The target is a THAP4-like heme-binding beta-barrel domain-containing protein from an unclassified Acidocella: MKTIRNKLIYAVALSLLALPADAQDSSLFGIWRGQAMMPGAGGLDVIISIEQIFRPDGHFSSVTQSNYANGPTAGRLIGKLQEQGTYQADPNQGVLSLHVMKHTGSDKTTQPTDEYDHYHFTSPDRFIMQSLDGGPLIAFVRAQQ

The starting design is a 70-residue minibinder: MTLFERLKEELEKYGGVIEVEEEDGFVHFEFRDSNGNIHRFEFATPDTDKEVKALLAFLYYVFLRRIFRK

The two are predicted to dock like this:
């Protein structure tokens, strides 16, 4: 009984931790667009373009698209990833947590995944985002509804 | 070495790779992250070495958001 009881306790605790607070940074509500350029080695740069939508009900959606930035294939698609799920934002720690429940496009993953980003606002209509593990800084600008 | 074989070698450097296969002009890539979750992707097979490197750069960005979280 100890093993079954422990698994149930961990499952319940994990569920509560996965939803510790609603998506509560109202500054994030709305549609945001961001773009970053990454060197692709050999001189062929890559553009990553992101549109993210954060809803007051705690749901998010996003489209991430990557294209060649230069050279004879400039503008040609590398990949397109679409995500939908829930989010939690902690403005005191500047951490955005995404619980991705659905993946489409080049992402064929069928199970939920989690993504974690640092974020901070530079104005009411601009924030900077970066994965907690590093990588490019992506400047997001509020889009019109 | 073919461009697919080079791409496969680079992808296999990521921990937890289960499968890298090419079928009908697409590369199918599957790996297990440190939390045990299975991730699957499908991309058109690159036609040049520069396209291999660009795909790897995009995948590196995708993996930064997933693979390194526990």
């Amino acid at each position: 009984m100890k093993t079954i009881r422990n698994k149930l306790i961990y499952a319940v605790a994990l569920s509560l931790l996965a939803l510790p607070a609603d998506a509560q940074d109202s500054s994030l509500f709305g549609i945001w667009r961001g773009q970053a350029m990454m060197p692709g080695a050999g001189g062929l740069d890559v553009i990553i373009s992101i549109e993210q939508i954060f809803r007051p009900d705690g749901h998010f959606s996003s489209v991430t698209q990557s294209n060649y930035a230069n050279g004879p294939t400039a503008g040609r698609l590398i990949g397109k990833l679409q995500e939908q799920g829930t989010y939690q934002a902690d403005p005191n720690q500047g951490v955005l947590s995404l619980h991705v429940m659905k993946h489409t496009g080049s992402d064929k993953t069928t199970q939920p995944t989690d993504e974690y980003d640092h974020y901070h606002f530079t104005s009411p209509d601009r924030f900077i985002m970066q994965s907690l593990d590093g990588g490019p800084l992506i400047a997001f600008v509020r889009a019109q509804q | 070495m073919t461009l697919f074989e080079r791409l496969k070698e680079e992808l296999e450097k990521y921990g937890g790779v289960i499968e890298v296969e090419e079928e009908d002009g697409f590369v199918h890539f599957e790996f297990r992250d440190s939390n045990g979750n299975i991730h699957r992707f499908e991309f058109a097979t690159p036609d040049t070495d520069k396209e291999v490197k660009a795909l790897l750069a995009f995948l590196y960005y995708v993996f930064l958001r997933r693979i390194f979280r526990k």

The binder's third strand pairs with the target loop running from S106 to Q111. Its second helix lies across the target's strands, where M38, L44, I48, Y68, I78 and L81 offer a largely hydrophobic surface, with R76 at one end and the acidic E115 and D133 at the other. All structures and changes in binding described here are computed, and none has been measured. Each candidate edits the template, the best binder so far, and is compared with it.

The first candidate, L64E/R65P/F68L, has far lower predicted affinity. In the template, binder L64 rests against target D133, and binder R65 forms salt bridges with target E115 and D117. The candidate has no reliable pose, but an added acid beside D133 and a proline in the helix, in place of those salt bridges, are both plausible liabilities.

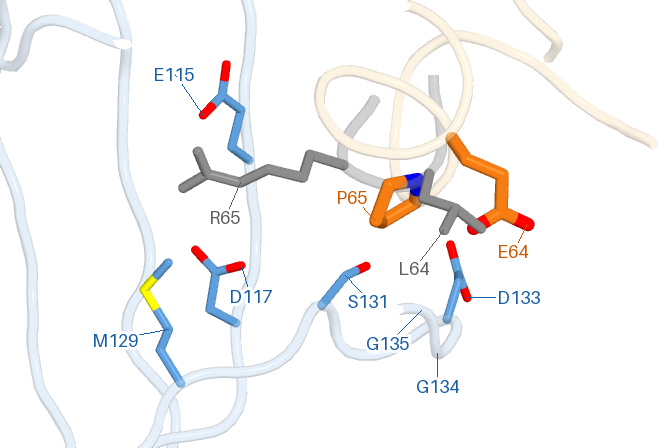
R65P and L64E, overlaid on the template's pose near target E115, D117 and D133, with old side chains gray, new ones orange and target residues blue. Here and below, any dashes link polar atoms that lie close in one sampled model; the text follows the consensus of the predictions, so the two can differ.

With F41Y/K53H/L55A, predicted binding is sharply reduced. Binder F41, on the strand, originally touches target D107, while on the helix K53 meets target A41 and L55 grazes target I78. The candidate cannot be placed with confidence, and these modest contacts do not reveal which edit is responsible.

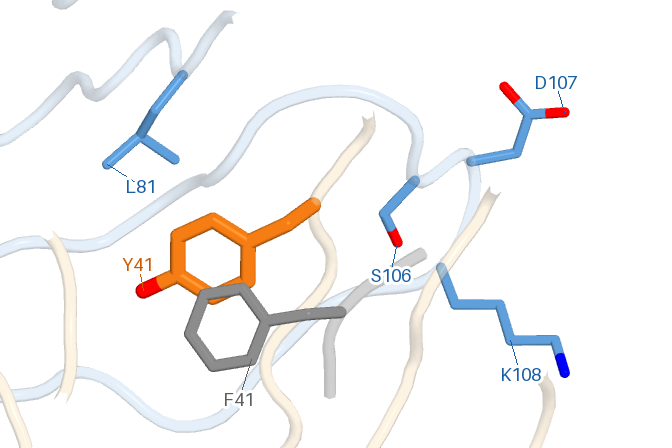
F41Y beside target L81, S106, D107 and K108.

A54W is predicted to diminish binding greatly. The binder's alanine sits against target Y68, on the contact face of the helix. No dependable pose emerges with tryptophan, which suggests that its double ring is too large for the space.

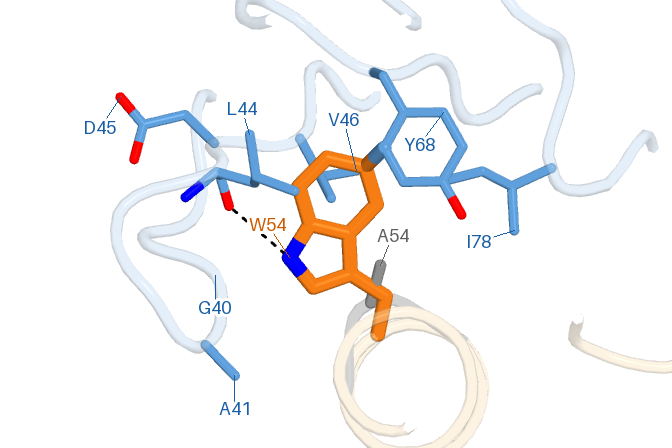
A54W among target L44, V46, Y68 and I78.

For F43I/L55R/F58W, predicted affinity is lower. The template's F43 touches target S106, and its F58 lies against target S66, I78, G79 and L81. Enlarging that ring could crowd the interface, and arginine at binder position 55 would bring charge near target I78. The pose is uncertain, so both remain conjectures.

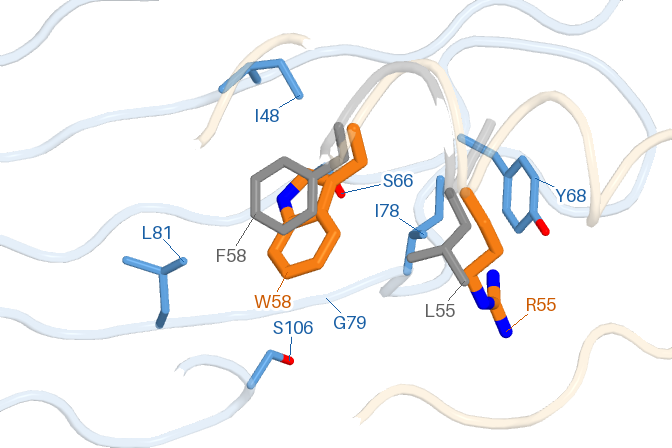
F58W and L55R near target S66, Y68, I78 and L81.

R66H reduces predicted binding. The binder's arginine, late in the helix, forms salt bridges with target E83 and D107, whereas histidine makes a hydrogen bond to target D133. Binder F41 gains contact with target L81, and binder F43 loses target S106. A shorter, mostly neutral side chain seems a poor substitute among these acids.

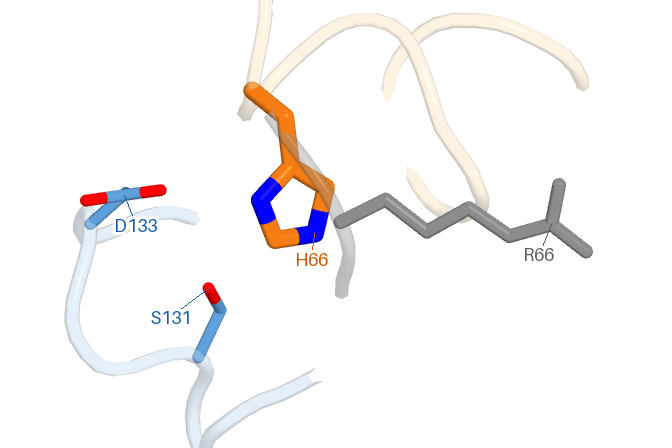
R66H near target S131 and D133, with the old binder overlaid on the new pose.

K53L is predicted to boost binding substantially. Lysine and leucine both touch target A41, but leucine offers that small nonpolar residue a hydrophobic partner with no charge to accommodate. Binder F58 also trades target I78 for T64. The contacts change little for so large an effect, so the explanation is tentative. K53L enters the template.

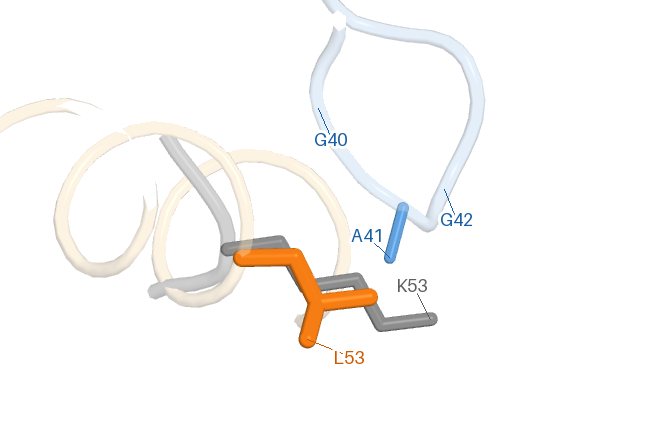
K53L beside target G40, A41 and G42.

Predicted affinity is much lower with R66S. In the updated template, binder R66 forms salt bridges with target E83, D107 and E115, hydrogen-bonds to T109 and touches T113. Serine yields no trustworthy pose. As with histidine, the loss of reach and positive charge is a likely cause.

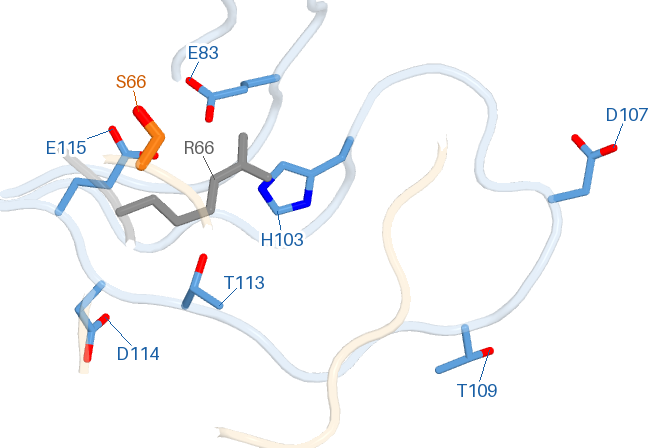
R66S near target E83, D107, T109 and E115.

The combination A54K/R65D/F68N strongly reduces predicted binding and leaves the pose unresolved. Binder A54 had fitted against target L44 and Y68, where a long, charged lysine seems ill suited. Aspartate at binder position 65 would face the same charge on target E115 and D117, the arginine's former partners. Binder F68 had no consistent contact, though any of the edits could contribute.

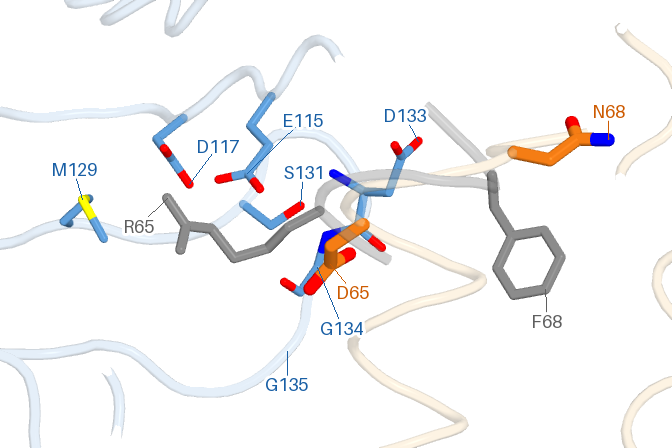
R65D and F68N, overlaid on the template's pose near target E115, D117 and D133.

With Y61Q, predicted binding is improved. The binder's tyrosine lies against target M38, I48, P136 and I138, while glutamine only brushes M38 and the G134 to P136 loop. Elsewhere, binder A44 gains contact with target I78, and binder T45 and D47 make new contacts with target R76. Binder E42 loses its salt bridge to target K108, and binder F58 leaves target T64 and L81. Removing the bulky ring may let the binder settle differently. Y61Q is carried forward.

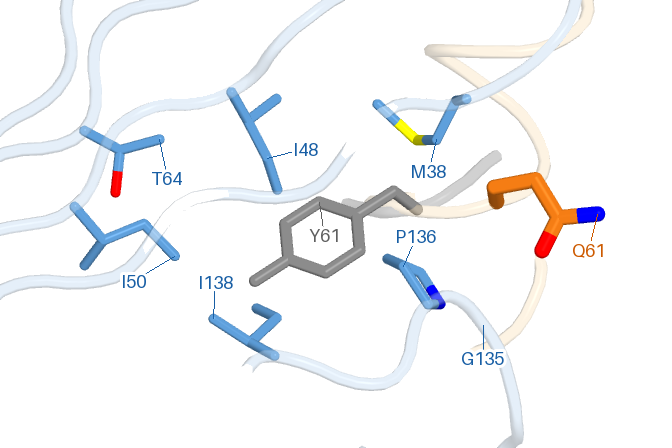
Y61Q near target M38, I48, P136 and I138.

I38V/F58W/R66I is predicted to diminish binding severely. In the template, binder I38 has a backbone hydrogen bond to target Q111, binder F58 nestles among target M38, V46, I48, S66 and I78, and binder R66 touches target E115 and D133. No credible pose remains. Tryptophan could overfill the pocket and isoleucine suits acidic neighbours poorly, but neither edit is tested alone.

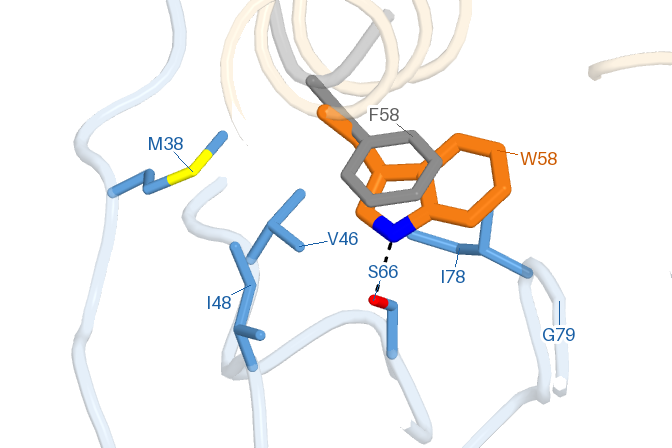
F58W among target M38, V46, I48, S66 and I78.

N37Y leaves predicted binding essentially unchanged. Either side chain at this strand position touches target Q111, so the ring finds no new partner. Binder H39 picks up target T113 while binder A44 loses target I78. The template keeps its asparagine.

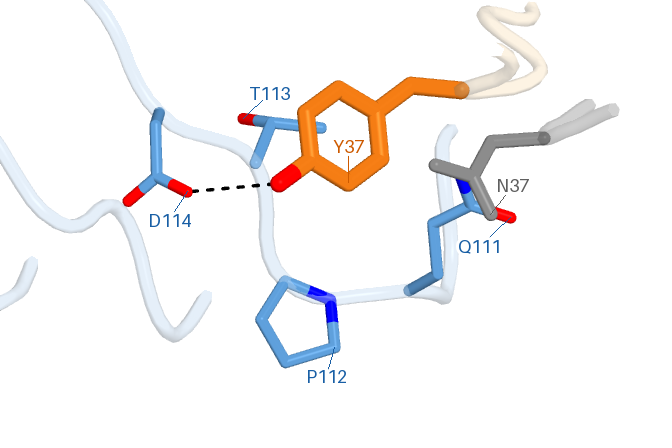
N37Y beside target Q111, P112 and T113.

For F41M/E51D/Q61R, predicted affinity is far lower. Binder E51, early in the helix, normally touches target L44 and Y68, hydrogen-bonds to T73 and forms a salt bridge with R76. Aspartate keeps the charge but may be too short to do all this. The edits also remove the binder's ring beside target D107 and put a charge near target M38. With no firm pose, their effects cannot be separated.

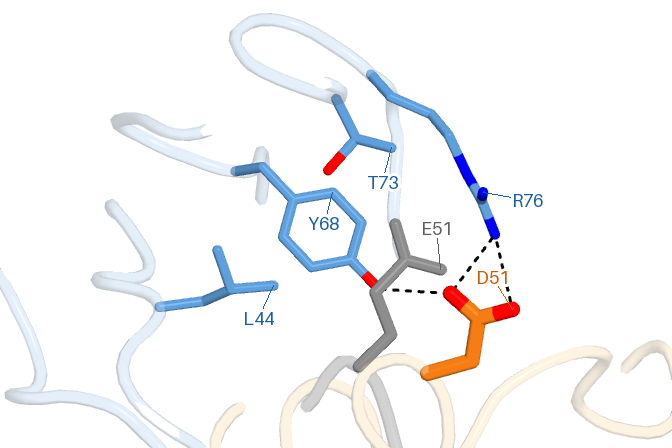
E51D near target L44, Y68, T73 and R76.

E51Y brings a large drop in predicted binding, and the binder's placement becomes uncertain. Tyrosine cannot replace the glutamate's salt bridge to target R76, and its ring may not fit between target L44, Y68 and T73. This single edit shows that the position matters in its own right.

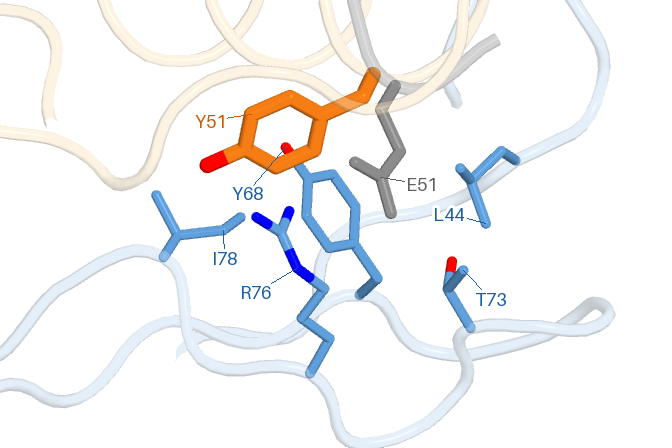
E51Y, overlaid on the template's pose near target L44, Y68, T73 and R76.

Predicted binding is greatly reduced by F41P/E51Q/F58A. Proline at binder position 41, by target D107, could distort the pairing strand. Glutamine at 51 lacks the charge that complements target R76, and alanine at 58 would leave the pocket around target V46 and I48 mostly empty. No convincing pose is available to distinguish these explanations.

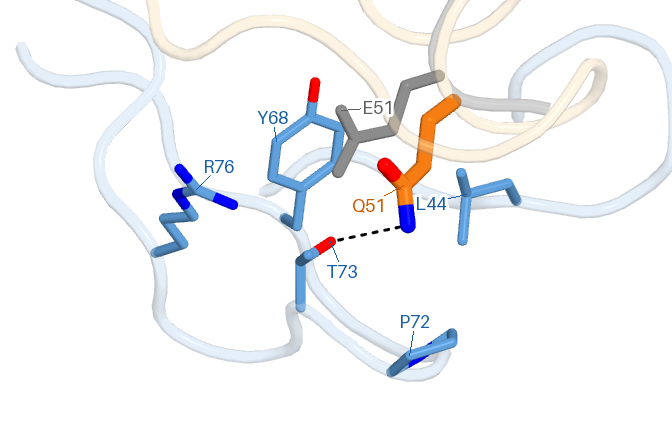
E51Q near target L44, Y68, T73 and R76.

P46L gives much lower predicted affinity. The proline, in the binder loop between strand and helix, only skims target Y68 and R76, and leucine holds no lasting contact. The pose shifts: binder R65 gains a salt bridge to target E115, but binder E42 loses a backbone hydrogen bond to target S106, and binder F43 and A44 lose their contacts with target I78. Proline's rigidity probably helps hold the strand in place.

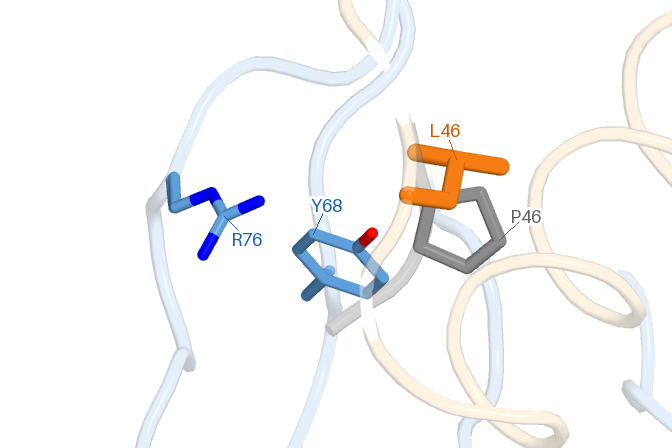
P46L beside target Y68 and R76.

T45S/K50Q/V62M is predicted to boost binding. Serine in the binder's loop keeps the backbone hydrogen bond to target R76. On the helix, glutamine at 50 stays against target L44 and turns a simple contact with target G42 into a hydrogen bond to its backbone. Valine at 62 reached only target M38, while the longer methionine also reaches I48 and P136. Binder F41 gains target L81, and binder E42 regains its salt bridge to target K108. Fuller packing and the new hydrogen bond may both help, although no edit is isolated. All three are kept.

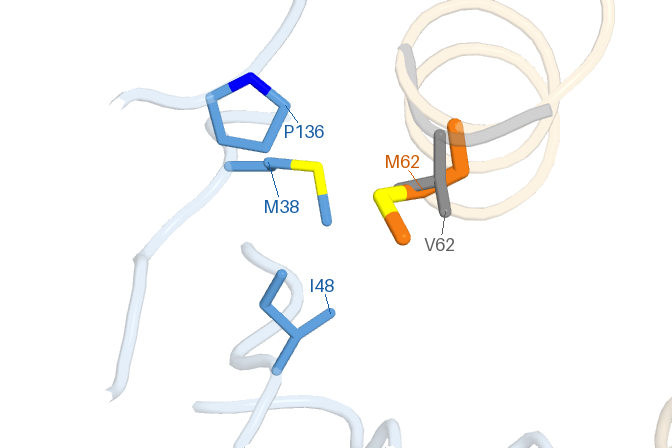
V62M against target M38, I48 and P136.

The best design therefore carries T45S/K50Q/K53L/Y61Q/V62M. It has a confidently modelled interface and far higher predicted affinity than the start: MTLFERLKEELEKYGGVIEVEEEDGFVHFEFRDSNGNIHRFEFASPDTDQEVLALLAFLYQMFLRRIFRK

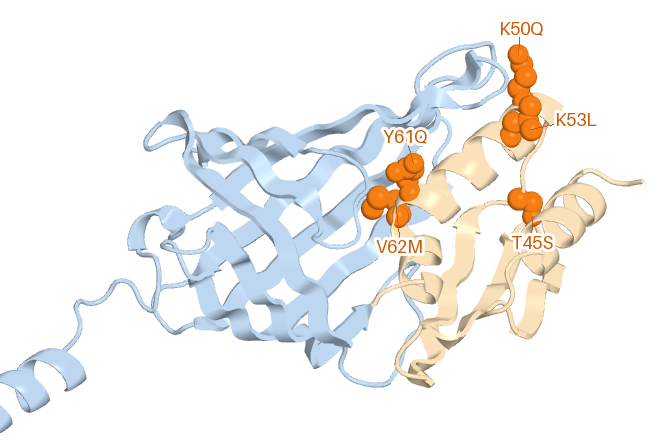
The whole final complex, with the target pale blue, the binder pale orange and side chains that differ from the start as orange spheres.

Against this target, the predictions favor a binder strand whose backbone pairs with target S106, K108, T109 and I78. In the final model, binder F41 and F43 cover target L81, and binder E42 complements target K108. The following loop does better with proline than leucine at 46, next to the D47 that pairs with target R76.

Along the binder's helix, the predictions favor glutamate at 51 for target T73 and R76, leucine at 53 for target A41, and a small alanine at 54 against target L44 and Y68. F58 and M62 occupy the hydrophobic patch around target M38 and I48, though the evidence for both comes from combined edits. At 61, glutamine is preferred to the bulkier tyrosine.

The end of the helix faces acidic target residues, and the predictions favor keeping binder R65 and R66, with some caution: R65 was only changed in combination, and R66 was only changed alone in earlier templates and has no steady contact in the final model. They argue against large rings at 51 or 54 and, less directly, against added acids near target E115 and D133 or new prolines in the binding strand and helix.